The target is a DUF3168 domain-containing protein, or possibly one domain of it. The site consists mostly of strands and loops, including a strand that presents a tryptophan and a C-terminal stretch where glutamates mix with hydrophobic residues.

Target sequence: MKIKDIRAALTALVREIAPRAPVVKTDARKPVPRPSFRIDVLPVGGGAACGGAREREVDVDIWYYPKDTDHPRDECDAVADKLLAALDGGFEAGGIWLPLDEDASCDTSQDVLACQFSVSWVETAAEEGEPMEELIYNGEELTT

The starting design is a 70-residue minibinder: QEYRALAYALRDRRGNLVVVEVRVFSRDRASTREEKREIYRRLEAWFQQRYPGAPASALRVYFQYEEEHQ

Modelled complex:
Amino acid sequence: MKIKDIRAALTALVREIAPRAPVVKTDARKPVPRPSFRIDVLPVGGGAACGGAREREVDVDIWYYPKDTDHPRDECDAVADKLLAALDGGFEAGGIWLPLDEDASCDTSQDVLACQFSVSWVETAAEEGEPMEELIYNGEELTT
Amino acid sequence: QEYRALAYALRDRRGNLVVVEVRVFSRDRASTREEKREIYRRLEAWFQQRYPGAPASALRVYFQYEEEHQ
Repeated sequence: MKIKDIRAALTALVREIAPRAPVVKTDARKPVPRPSFRIDVLPVGGGAACGGAREREVDVDIWYYPKDTDHPRDECDAVADKLLAALDGGFEAGGIWLPLDEDASCDTSQDVLACQFSVSWVETAAEEGEPMEELIYNGEELTT
Repeated sequence: QEYRALAYALRDRRGNLVVVEVRVFSRDRASTREEKREIYRRLEAWFQQRYPGAPASALRVYFQYEEEHQ
């Protein structure tokens, strides 16, 4: 799992909810096009778990800059609703499912959308896996 | 659509649980995002019962369509 995998997954996610808004580079200090998204993925210091494994965490900020300059908050609220629904329960990145550490929070009070959340995963150099355990899922519960 | 899931517990040299990897195989087609979300929710409930006290970050779930996992 790399930072680029998370950014790519989130880029695809926001393109699905607002396809007319391009995703712009995170380090731009120029005026942003409207509408547009910005996706900031910040690694938060990795902690050693056990056995050479590392718990990794990233903080995510998703910004949306609305097209409507007369009523920007209404547009941002609509995008926030779609974004929160799309993030509900997590998202797939780098081949694995990433749940959010906590519910995402959105703030539209500054006439832009600012959505924040974190995700965590374990990176491992584990020595050996246990024997395979088969689970059968039929739409109700997993059984062995 | 039916699913089959295979779970592996990965441990360190002292036997401490590091990660549980679950590979979920769909039979008929690739899973939709909504299907993956629901399956993950049920796997997380199973994980919490099976490995009490382990953080959610230790559960690692892969989704595969059977034709792609060979």

The binder's first strand pairs with the target's C-terminal stretch, while its helix and third strand meet target Trp97. All structures and binding changes here are computational predictions, not observations. Each candidate makes substitutions in the working design, the best binder so far.

## Candidate 1: Arg33 to Ile

Arg33, in the binder's helix, rests against target Trp97. Replacing it with Ile is predicted to weaken binding. Ile33 only grazes the ring, probably because its short, branched side chain lacks arginine's reach.

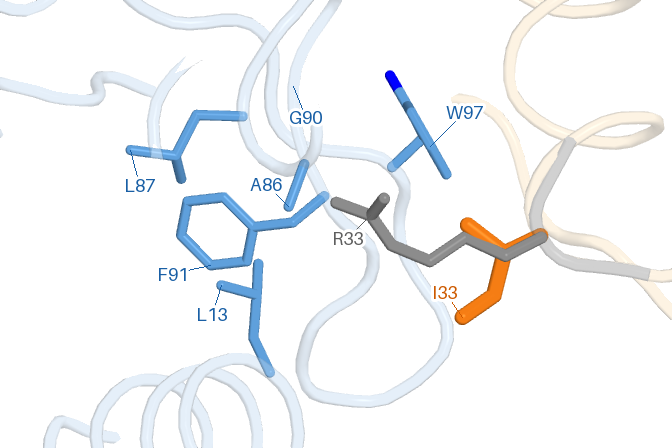
Arg33 to Ile, with the old side chain gray, the new one orange, and target residues including Leu13, Phe91 and Trp97 blue. Dashes in these pictures mark polar contacts in a single prediction; a bond that most other predictions lack is treated as absent in the text.

## Candidate 2: Tyr40 to His, Leu43 to Ala

Further along the helix, Tyr40 contacts target Trp97 and Pro99, and Leu43 meets target Leu142. Substituting His and Ala, respectively, gives a predicted loss. His40 keeps both partners, but Ala43 has no lasting contact. Reduced hydrophobic burial is a plausible cause, though neither substitution is tested alone.

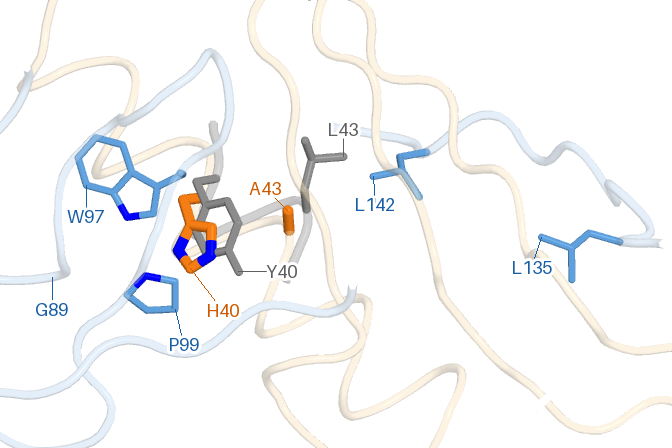
Tyr40 to His and Leu43 to Ala, with target Trp97, Pro99 and Leu142.

## Candidate 3: Arg13 to His

Binder loop residue Arg13 has no consistent target partner. His leaves predicted binding about the same and is not adopted. It finds no partner either, suggesting that this side chain contributes little.

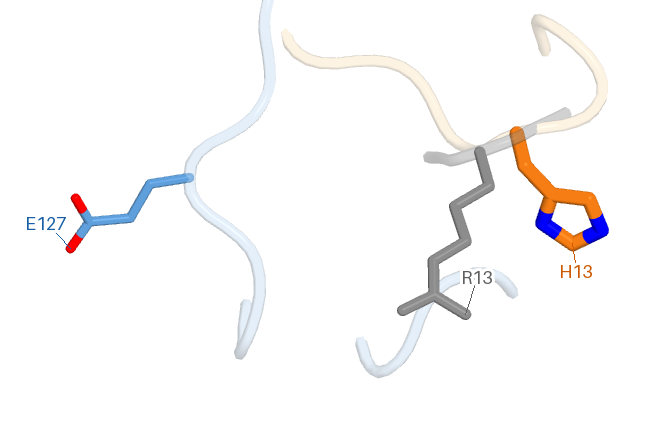
Arg13 to His, near target Glu127.

## Candidate 4: Ala7 to Pro, Tyr51 to Trp

Ala7, in the first strand, forms a backbone hydrogen bond with target Glu133, while loop residue Tyr51 brushes target Glu130 and Glu133. Together, Pro7 and Trp51 are predicted to strengthen binding, and both enter the working design.

Pro7 hydrogen-bonds to the backbone of target Met132 and lies against target Met132, Glu133 and Leu135. Having no amide hydrogen, proline can only be the acceptor in that bond. Trp51 and binder Ala9 also reach Met132. Enclosing this methionine in nonpolar groups may explain the gain, but the credit cannot be divided between the substitutions.

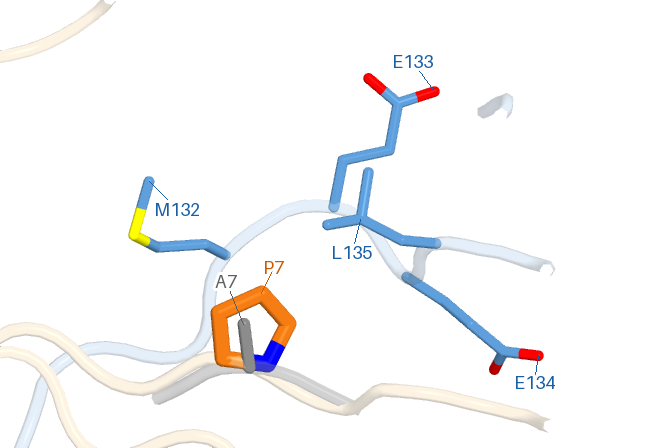
Ala7 to Pro, with target Met132, Glu133, Glu134 and Leu135.

## Candidate 5: Glu2 to His

Near the binder's N-terminus, Glu2 touches target Ile136. His is computed to be roughly neutral, so Glu stays. His2 contacts target Asn138 instead, perhaps exchanging one modest contact for another.

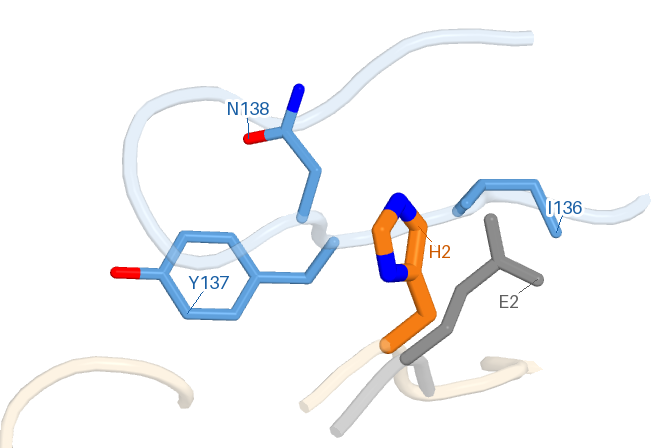
Glu2 to His, with target Ile136, Tyr137 and Asn138.

## Candidate 6: Arg42 to Ile

Helix residue Arg42 lies against target Tyr137 and Leu142 and hydrogen-bonds to the backbone of target Glu140. Ile scores level with it in silico and is not kept. Ile42 loses the hydrogen bond but preserves the packing, which may be what matters more here.

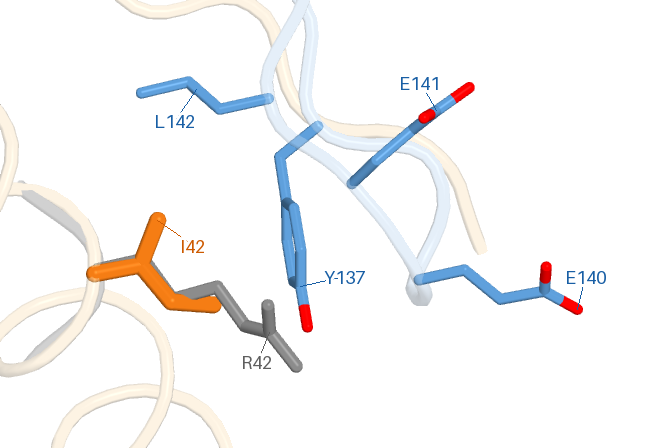
Arg42 to Ile, with target Tyr137, Glu140 and Leu142.

## Candidate 7: Tyr62 to Ile

In the third strand, Tyr62 covers target Gly95 and Ile96. The Ile candidate outperforms the working design in silico and replaces it. Ile62 touches those residues only lightly, while binder Arg37 gains packing against target Asp88. The local contacts do not explain the gain, although isoleucine's preference for strands may contribute.

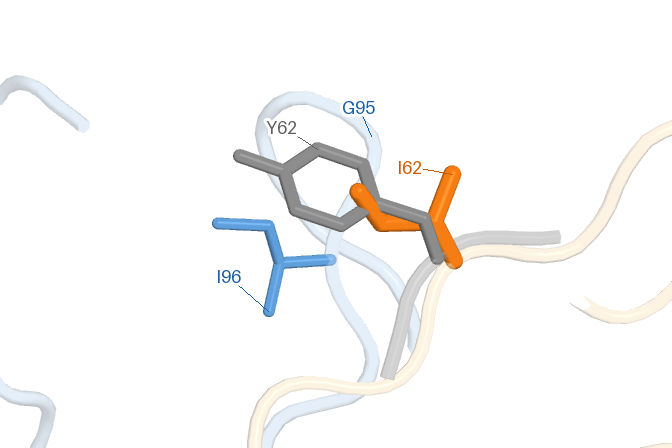
Tyr62 to Ile, with target Gly95 and Ile96.

## Candidate 8: Val18 to Lys, Arg37 to Phe

Val18, in the second strand, skims target Ala53, Val122 and Thr124. Helix residue Arg37 hydrogen-bonds to the target backbone at Ala85 and Asp88 and contacts target Asp88, Gly89 and Trp97. Introducing Lys18 and Phe37 is computed to be unfavorable.

Lys18 meets target Gly51 and Ala53 and hydrogen-bonds to target Thr124. Phe37 still contacts Gly89 and Trp97 but cannot donate arginine's hydrogen bonds. Losing them may outweigh the lysine's new contacts, although the two effects are not separated.

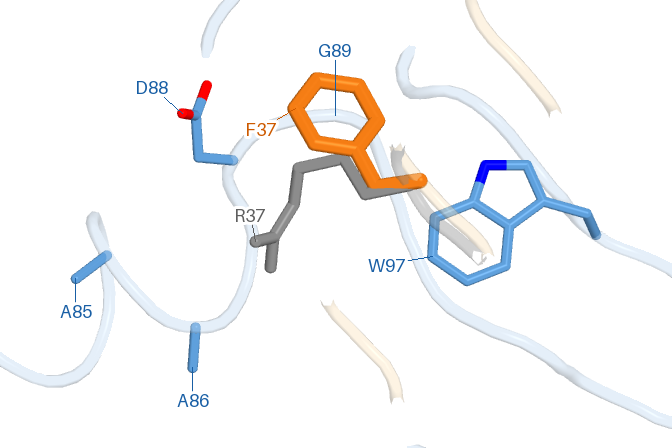
Arg37 to Phe, with target Ala85, Asp88, Gly89 and Trp97.

## Candidate 9: Ser57 to Tyr

Loop residue Ser57 sits against target Glu55, Ser120 and Trp121, hydrogen-bonding to Glu55 and, backbone to backbone, to target Val122. Tyr makes little predicted difference, so Ser stays. Tyr57 keeps the other contacts but trades the backbone bond for packing against Val122, possibly an even exchange.

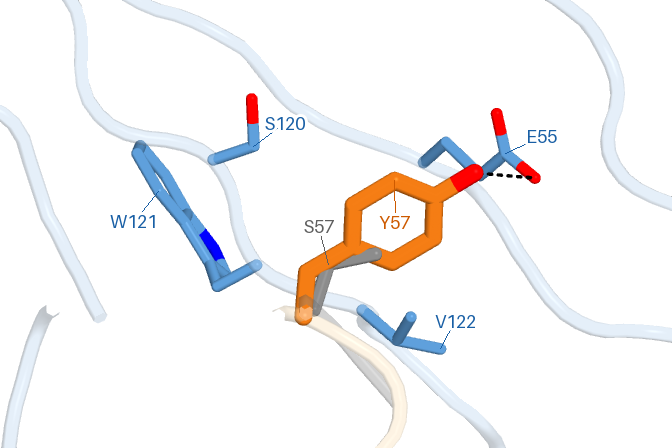
Ser57 to Tyr, with target Glu55, Ser120, Trp121 and Val122.

## Candidate 10: Gln1 to Met

The binder's Gln1 makes only glancing contact with target Tyr137, Asn138 and Gly139. With Met, predicted binding is essentially unchanged, and Gln remains. Met1 is just as loosely engaged, perhaps because chain ends tend to be mobile.

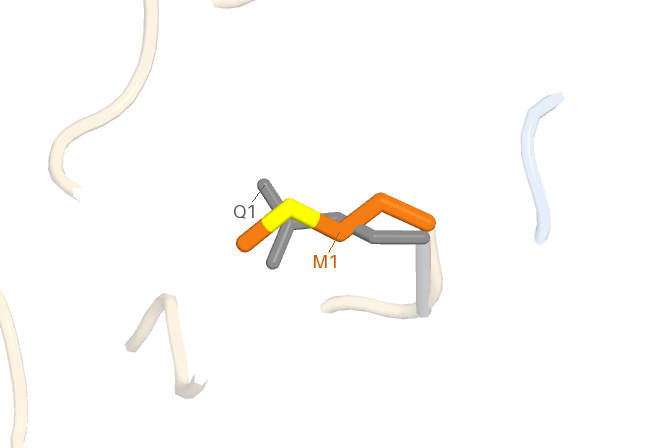
Gln1 to Met, with no target residue close enough to be drawn.

## Candidate 11: Ala9 to Phe

In the first strand, Ala9 pairs with the backbone of target Glu130 and touches target Met132. The Phe candidate underperforms in silico. The binder shifts position, Phe9 meets target Asn138, and binder Tyr3 loses its backbone bond and packing with target Tyr137. The ring is probably too bulky for the original strand pairing.

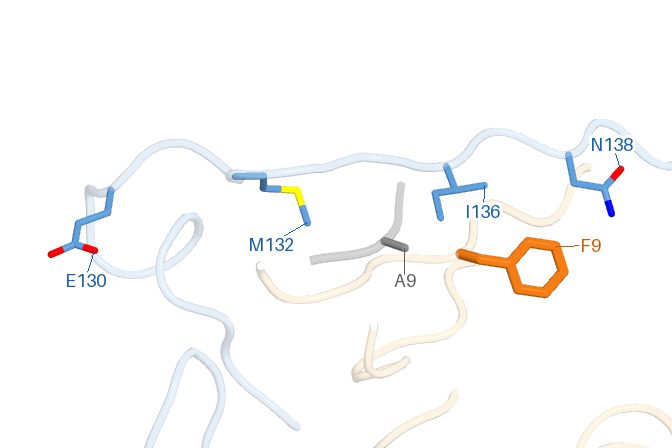
Ala9 to Phe, with target Glu130, Met132, Ile136 and Asn138.

## Candidate 12: Glu2 to Asp

Binder Glu2, beside target Ile136, is shortened to Asp with its charge intact. The computed effect is negligible, and Glu is retained. Like His earlier, Asp2 contacts target Asn138, suggesting that neither charge nor length is critical here.

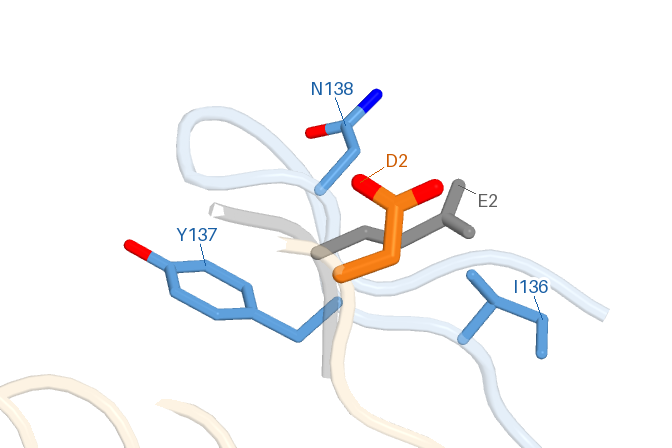
Glu2 to Asp, with target Ile136, Tyr137 and Asn138.

## Candidate 13: Arg60 to His

Arg60, in the third strand, contacts target Ile96 and hydrogen-bonds to the backbone of target Val122. His brings a predicted gain and joins the working design.

His60 preserves both interactions. Elsewhere, binder Asp12 gains a hydrogen bond to the backbone of target Gly51 and binder Asn16 reaches target Cys50, while binder Arg42 leaves target Leu142. The more compact side chain may let the binder settle differently, making the benefit indirect.

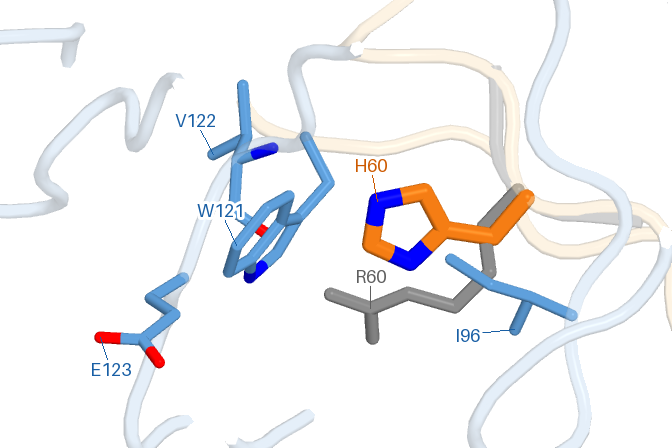
Arg60 to His, with target Ile96, Trp121 and Val122.

## Candidate 14: Asn16 to Val

Loop residue Asn16 now leans on target Cys50. The Val candidate scores below the working design in predicted binding. Val16 scarcely reaches Cys50, and nearby contacts rearrange: binder Asp12 and Leu17 meet that cysteine, while binder Val18 leaves it. Branched valine may fit this loop's shape less well than asparagine.

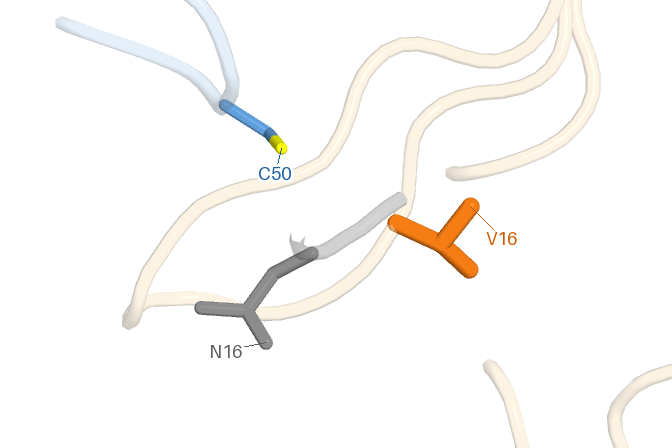
Asn16 to Val near target Cys50, with the old binder laid onto the new pose.

## Candidate 15: Gln1 to Glu

Binder Gln1, at the fringe of target Tyr137, Asn138 and Gly139, becomes negatively charged Glu. Predicted binding hardly moves, and Gln stays. Contact remains faint, as with Met, so this position appears tolerant.

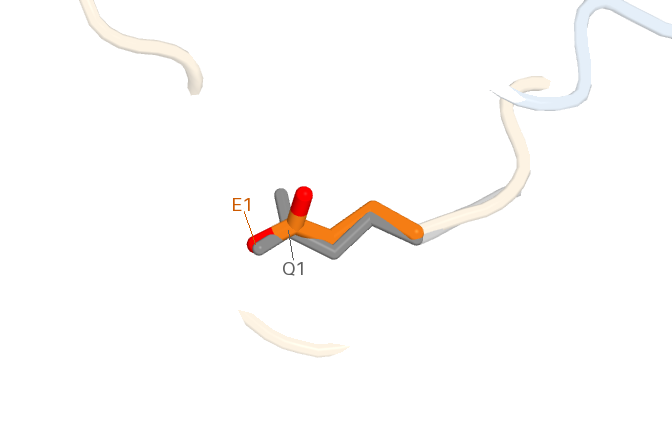
Gln1 to Glu, with no target residue near enough to show.

## Candidate 16: Arg4 to Asn

First-strand Arg4 lies alongside target Glu134. Asn is neutral in silico and is not carried forward. Asn4 keeps the contact and adds a hydrogen bond to Glu134, but binder Asp12 loses its bond to target Gly51. The changes may cancel.

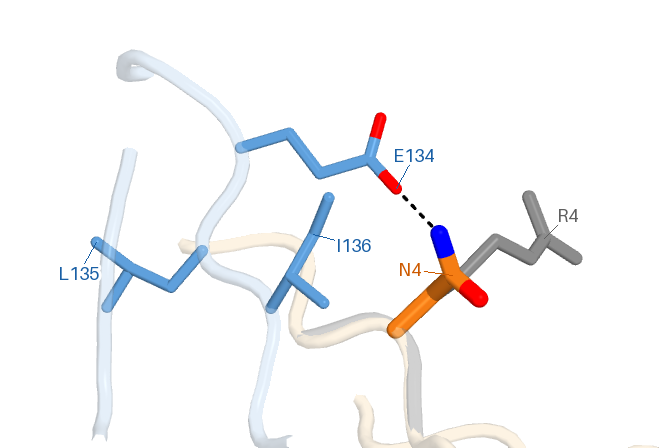
Arg4 to Asn, with target Glu134, Leu135 and Ile136.

## Candidate 17: Ala58 to Leu

Loop residue Ala58 just reaches target Val122. Leu gives neither a clear predicted gain nor a loss, so Ala remains. Leu58 and binder His60 both pack against Val122, but the added contact apparently contributes little.

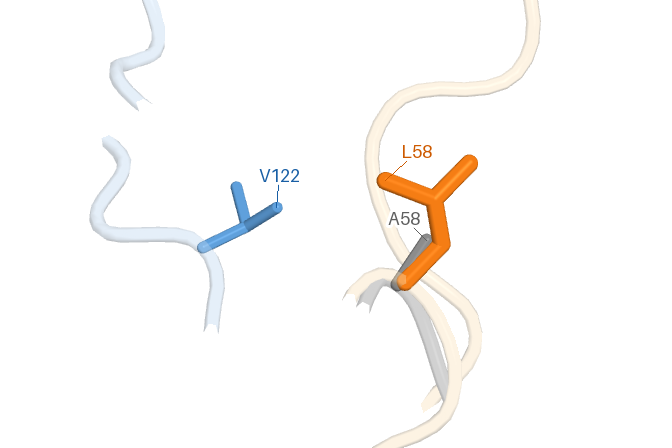
Ala58 to Leu, with target Val122.

## What the predictions favor

The best design is candidate 13, carrying Ala7 to Pro, Tyr51 to Trp, Arg60 to His and Tyr62 to Ile. It scores far above the start in predicted binding, and its interface is modelled with confidence.

Final sequence: QEYRALPYALRDRRGNLVVVEVRVFSRDRASTREEKREIYRRLEAWFQQRWPGAPASALHVIFQYEEEHQ

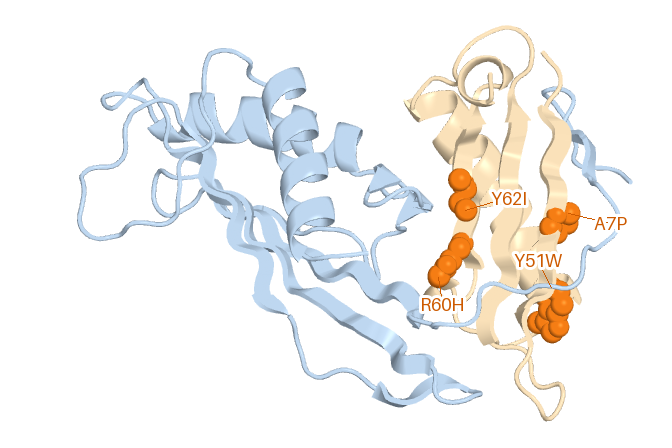
The final complex, with the target pale blue, the binder pale orange, and side chains that differ from the start as orange spheres.

The predictions favor a binder strand that pairs with target residues 130 to 137 through the backbones of Tyr3, Ala5, Pro7 and Ala9. They prefer a small side chain at position 9 and nonpolar cover for target Met132, supplied by Pro7 and Trp51 as a pair, alongside binder Trp46.

Around target Trp97, the modelled interface uses the binder's aromatic Tyr40 and Phe63 and its long, basic Lys36 and Arg37. Lys36 forms a salt bridge with target Glu92, and Arg37 hydrogen-bonds to the target backbone. In the third strand, Val61 pairs with target Trp97, flanked by the preferred His60 and Ile62, both smaller than the residues they replace.

The changes to avoid in the binder, on these predictions, are a bulky ring at 9, Val at 16, Ile at 33, and the combinations His40 with Ala43 and Lys18 with Phe37. Positions 1, 2, 4, 13, 42, 57 and 58 tolerate the substitutions tried, and an extra contact there does not by itself improve predicted binding.